# Designing a minibinder for a pyrroline-5-carboxylate reductase dimerisation domain

The target is a pyrroline-5-carboxylate reductase dimerisation domain-containing protein from a Verrucomicrobiota bacterium.

Target sequence: MIEALAEGGKKMGLAPDTALTLATQTVLGAAQLASESKLSTQELRKMVVTPGGTTAAGLAALEKLKTAEGLIAAVQAATKRGQEMAKENL

Starting binder: DDDDDDDDDDDLFLLLLAKILKAFTLLIRILRNDPTNEDAIERETRDFVEQDGAGDIVIRIITTFLDRVDDPIRKIVRIAIRILRRMAS

Every structure and outcome here comes from comparing computed predictions, not from measurement.

## The first helix and its surroundings

Q: In the binder, Leu17 touches target Leu62, Lys19 target Leu44 and Met47, Ile20 target Thr26, Val27 and Ala30, and Phe24 a target pocket around Leu5 and Leu22. Would one expect L17I/K19H/I20S/F24I to bind less well than the start?

A: Yes, weaker binding is expected, so the start remains the working design. No reliable pose emerges, though smaller side chains at binder positions 20 and 24 may leave gaps.

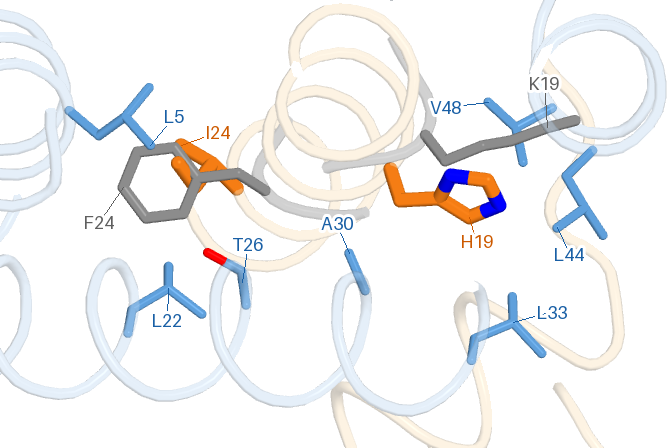
F24I and K19H near target Leu5, Leu22 and Leu44, with old side chains gray, new ones orange and target residues blue. Dashes in these pictures mark polar contacts in a single prediction; the discussion ignores those that don't recur across predictions.

Q: Binder Asp10, in the leading loop, touches target Ile72, while Lys19 lies against target Leu44 and Met47. Is D10V/K19L neutral for predicted binding?

A: No, it is predicted to help, and becomes the working design. Binder Val10 makes no lasting contact, but Leu19 meets target Ala30, Leu33 and Val48. That nonpolar patch probably suits leucine better than a charge.

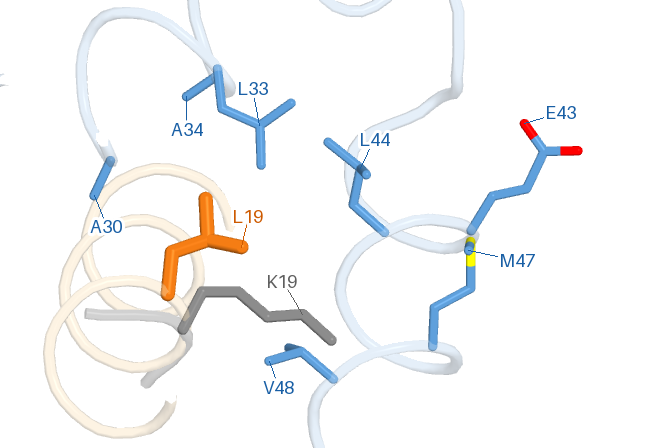
K19L beside target Ala30, Leu33 and Val48.

Q: Binder Ala18 rests on target Leu59, and Ile73, in the fourth helix, on target Thr18. Does A18F/I73S enhance predicted affinity?

A: No, predicted affinity falls sharply, and the variant is dropped. With no dependable pose, one can only suspect that phenylalanine overfills the alanine's space.

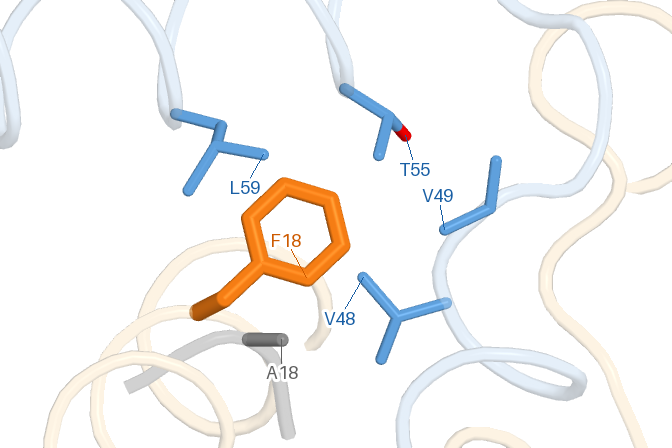
A18F near target Val48, Thr55 and Leu59.

Q: Binder Ile20 touches target Leu5, Thr26 and Val27, Lys22 hydrogen-bonds to the target's Val48 backbone, and Leu31 meets target Leu14 and Leu22. Would I20N/K22L/L31Y likely compromise the binder's hold?

A: Yes, the modelled hold weakens, and the working design stays. Binder Asn20 loses target Leu5 and Leu22 cannot make the lysine's bond, although Tyr31 adds target Thr18. Either loss may outweigh that gain.

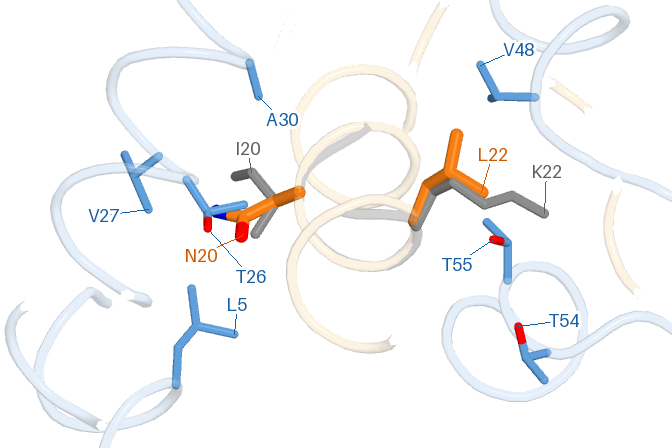
I20N and K22L near target Leu5, Val27 and Val48.

Q: Binder Leu15 lies against target Thr41, Leu44 and Arg45. In the third helix, Ile57 touches target Leu33 and Met47, and Thr64 grazes target Gly29 and Gln32. Should we anticipate weaker binding from L15D/I57V/T64S?

A: No, better binding is anticipated, and all three edits carry forward. Binder Asp15 forms a salt bridge with target Arg45 and hydrogen-bonds to target Thr41 and the Gln42 backbone. Binder Val57 adds target Val48, while Ser64 remains peripheral. The new polar network is the likeliest contributor, though it is not tested alone.

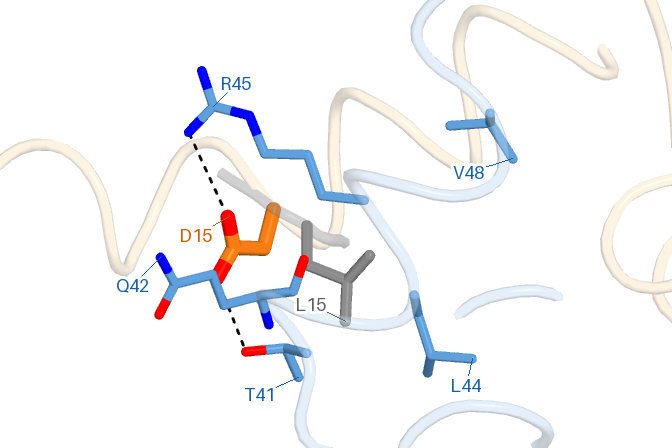
L15D beside target Thr41, Gln42 and Arg45.

Q: Binder Lys22 still bonds to the target's Val48 backbone, and Ile73 brushes target Thr18, Thr21 and Leu22. Is K22I/I73K a neutral change in the prediction?

A: No, it is predicted to be very detrimental and is discarded. Binder Ile22 touches target Val48 without the hydrogen bond, Lys73 meets target Thr18, and contacts with target Gln25 and Leu28 are lost elsewhere. Removing one lysine or introducing the other could be responsible.

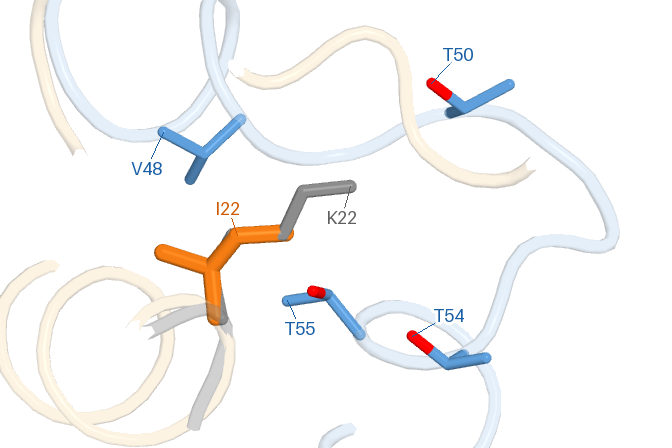
K22I near target Val48, Thr50 and Thr54.

Q: Binder Asp15 pairs with target Arg45, Leu17 touches target Leu62, Leu19 target Leu44 and Val48, and Ile28 target Leu14. Does D15Q/L17M/L19E/I28R raise computed affinity?

A: No, computed affinity is greatly diminished, so nothing is kept. The binder cannot be placed reliably. Plausibly, it suffers from losing a salt bridge while bringing charges to two nonpolar patches.

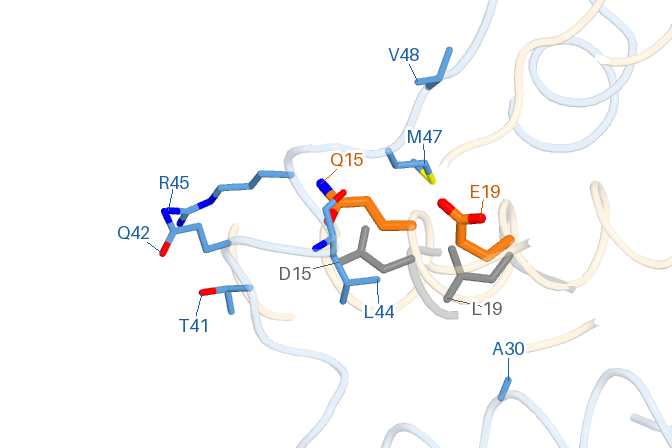
D15Q and L19E near target Leu44, Arg45 and Val48.

Q: Binder Leu19 touches target Leu44 and Val48, Leu21 covers target Gly58, and Phe24 fills the pocket by target Leu5. Would L19K/L21N/F24W be likely to loosen the hold?

A: Yes, a much looser hold is predicted, and the working design stands. Binder Trp24 bonds to the target's Leu5 backbone, but Lys19 loses target Val48, Asn21 only skims the surface, and Asp15 loses hydrogen bonds. Poorer nonpolar packing or the bulkier ring may unsettle the helix.

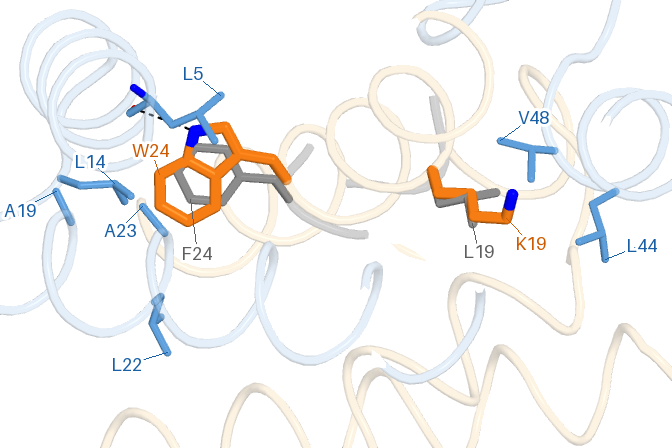
F24W and L19K near target Leu5, Leu22 and Leu44.

Q: Binder Asp15 and Ala18 both meet target Arg45, Ile20 touches target Thr26, Val27 and Ala30, and Arg32 bonds to the target's Met12 backbone. Would one expect D15N/A18S/I20M/R32V to bind less well?

A: Yes, weaker binding is expected, and the edits are set aside. Binder Asn15 makes hydrogen bonds but no salt bridge, Ser18 keeps the alanine's partners, Met20 trades target Ala30 for Leu5, and Val32 simply touches target Gly13. The lost charge pairing and backbone bond may both matter.

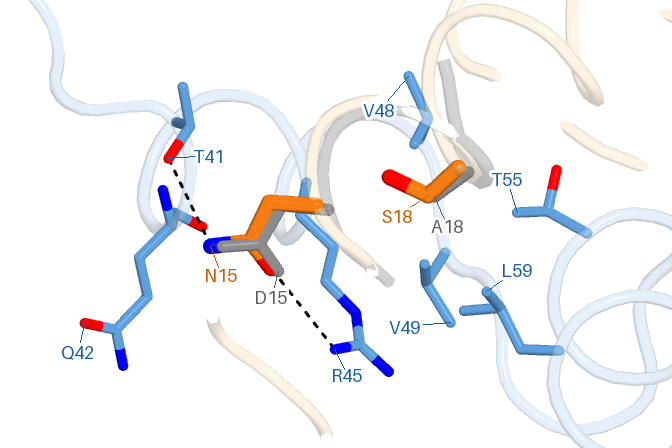
D15N and A18S near target Thr41, Arg45 and Leu59.

## The second and third helices

Q: Binder Asp52, in the second helix, hydrogen-bonds to the side chain and backbone of target Thr54. Binder Val57 sits among target Leu33, Met47 and Val48. Is D52I/V57R neutral for modelled binding?

A: No, it is modelled as highly detrimental and is not adopted. No trustworthy pose shows why, but isoleucine cannot reproduce those bonds, and arginine probably fits the nonpolar site poorly.

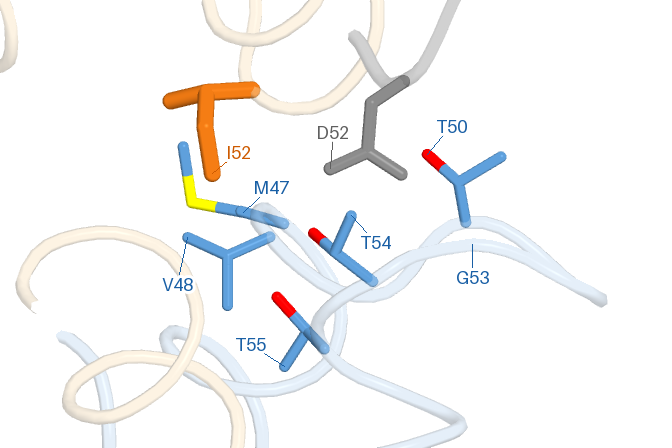
D52I laid onto the earlier design's pose, near target Thr50, Gly53 and Thr54.

Q: Binder Val57 occupies that same site, Leu21 covers target Gly58, and Leu31 touches target Leu14 and Leu22. Does L21T/L31K/V57S improve predicted affinity?

A: No, predicted affinity drops steeply, leaving the working design unchanged. The pose is uncertain, but making three nonpolar contacts polar plausibly removes much of the drive to bury them.

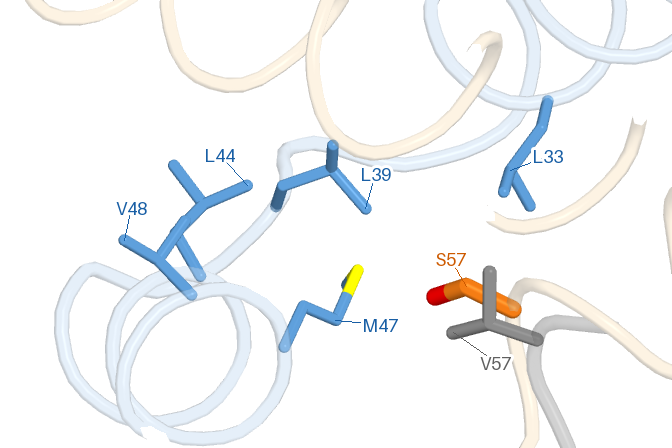
V57S near target Leu33, Met47 and Val48.

## The pocket at target Leu5 and the patch at Leu62

Q: Binder Phe24 contacts target Leu5, Gly9, Leu14, Leu22 and Ala23, and Phe65 touches target Gln25. Binder Asp9 and Ile30 have no stable target partners. Would D9G/F24Y/I30V/F65M likely compromise the hold?

A: Unlikely; the hold is predicted to tighten, and this becomes the working design. Binder Tyr24 keeps the ring's contacts and hydrogen-bonds to the target backbone at Leu5 and Ala19. Binder Met65 still touches target Gln25, while Gly9 and Val30 stay unengaged. The hydroxyl probably helps by satisfying backbone groups in the pocket, though four edits share the result.

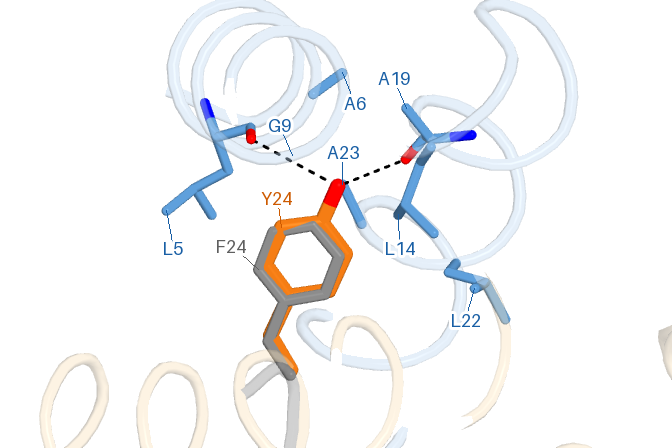
F24Y among target Leu5, Ala19 and Leu22.

Q: Binder Leu12 has no consistent target contact, Leu17 touches target Leu62, and Arg60 leans on target Leu33. Should we anticipate poorer binding from L12E/L17M/R60A?

A: No, comparable binding is anticipated, and the working design is retained. Binder Met17 keeps target Leu62, Glu12 grazes target Thr41, and Ala60 scarcely reaches target Leu33. These positions seem tolerant, unless small effects cancel.

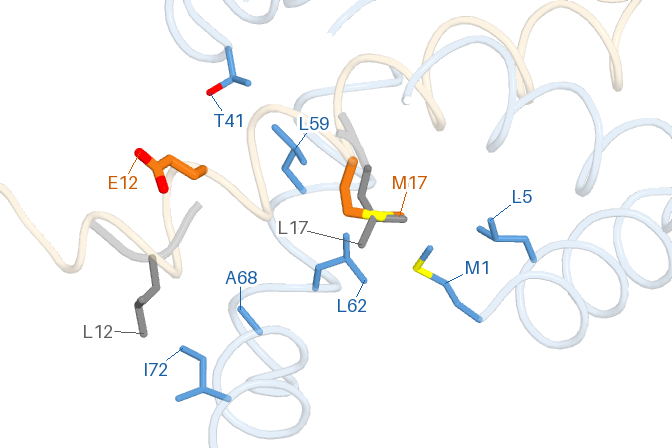
L17M and L12E near target Thr41, Leu59 and Leu62.

## The target surface from Gln25 to Thr55

Q: Binder Lys22 now just rests on target Val48, and Ile61 lies across target Thr26, Gly29, Ala30 and Leu33. Is K22E/I61H neutral for computed binding?

A: No, it is computed to be detrimental and is left behind. Binder Glu22 keeps target Val48, and His61 adds bonds to the target backbone at Thr26 and Ala30, while Thr25 and Val57 of the binder lose some packing. Burying a polar ring or reversing a charge may cost more than the bonds repay.

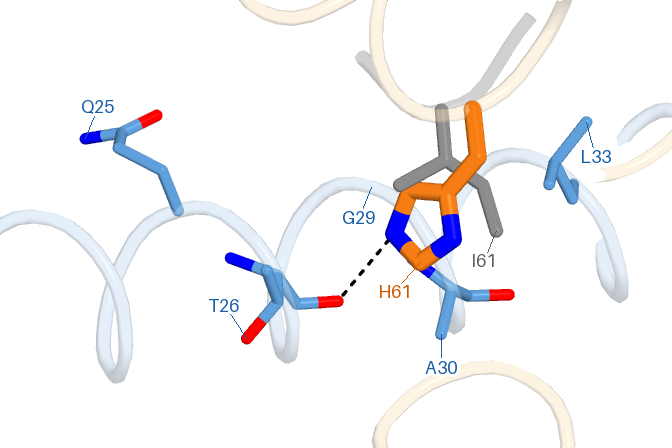
I61H against target Thr26, Ala30 and Leu33.

Q: Binder Asp52 bonds to target Thr54 and touches target Gly53, whereas Asp56 has no regular partner. Does D52N/D56E enhance predicted affinity?

A: No, predicted affinity declines, so neither edit stays. Binder Asn52 retains the backbone bonds but loses target Gly53 and the bond to the Thr54 side chain; binder Glu56 only brushes target Met47. A carboxylate probably suits this site better than an amide.

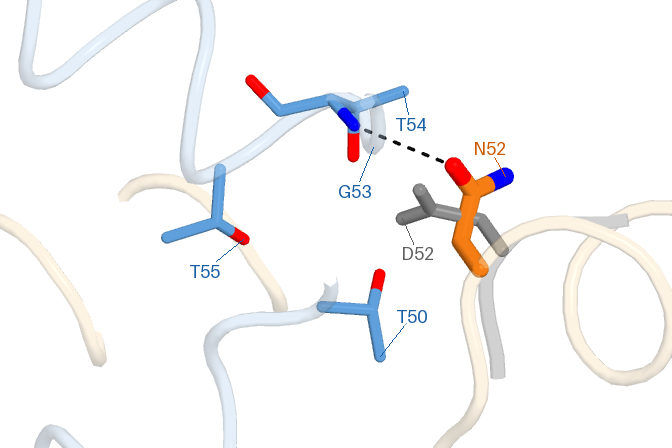
D52N beside target Gly53, Thr54 and Thr55.

Q: Binder Asp15 engages target Thr41, Gln42 and Arg45, Arg60 touches target Leu33, and Met65 target Gln25. Would D15T/R60K/M65Y likely weaken the hold?

A: Yes, the predicted hold is far weaker, and the variant is dropped. Binder Thr15 makes hydrogen bonds but no salt bridge, Lys60 hardly reaches target Leu33, and Tyr24 loses its bond to target Leu5. New links from binder Tyr65 to target Thr26 and from binder Asp11 to target Arg45 apparently cannot compensate.

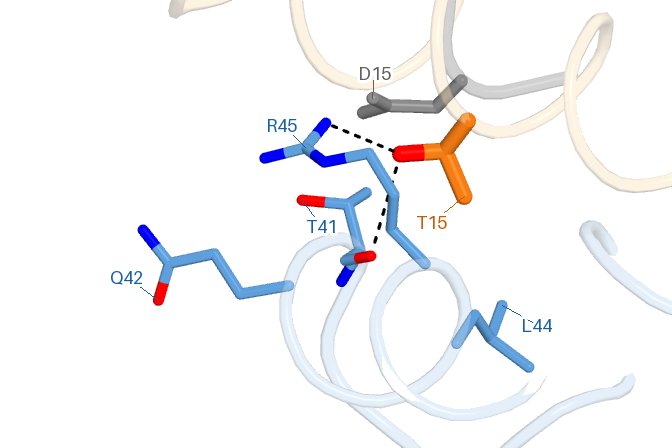
D15T beside target Thr41, Gln42 and Arg45.

## The whole interface

The best design combines D10V/K19L, L15D/I57V/T64S and D9G/F24Y/I30V/F65M. It is predicted to bind far better than the start, with a confidently modelled interface.

Final binder: DDDDDDDDGVDLFLDLLALILKAYTLLIRVLRNDPTNEDAIERETRDFVEQDGAGDVVIRIITSMLDRVDDPIRKIVRIAIRILRRMAS

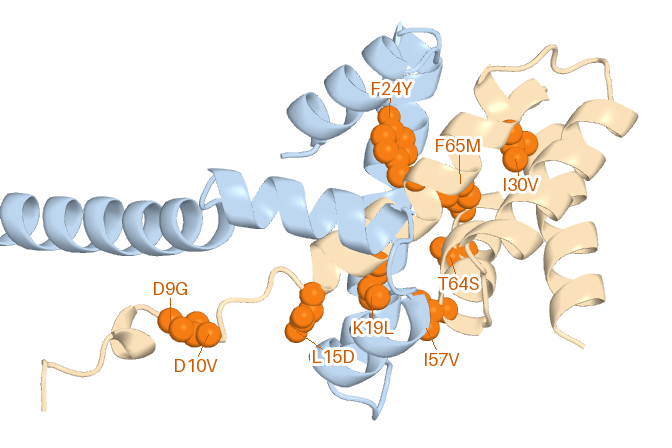
The final complex, with the target pale blue, the binder pale orange and side chains that differ from the start as orange spheres.

Because the edits come in groups, the preference at each position is an inference. The predictions favor a nonpolar face on the binder's first helix, built from Leu19, Ile20, Leu21, Ile28 and Leu31, with a small Ala18 and either leucine or methionine at 17. Binder Val57 and Ile61 extend that face around target Leu33.

They also favor three polar anchors on the binder: Asp15 against target Thr41, Gln42 and Arg45, Asp52 against target Thr54, and Tyr24 reaching the target backbone at Leu5 and Ala19. Binder Lys22 seems worth keeping, since every variant replacing it is predicted to fare worse.

The predictions argue against neutralizing either aspartate anchor, crowding binder position 18, or putting polar or charged side chains on the nonpolar face, even when they bring new hydrogen bonds.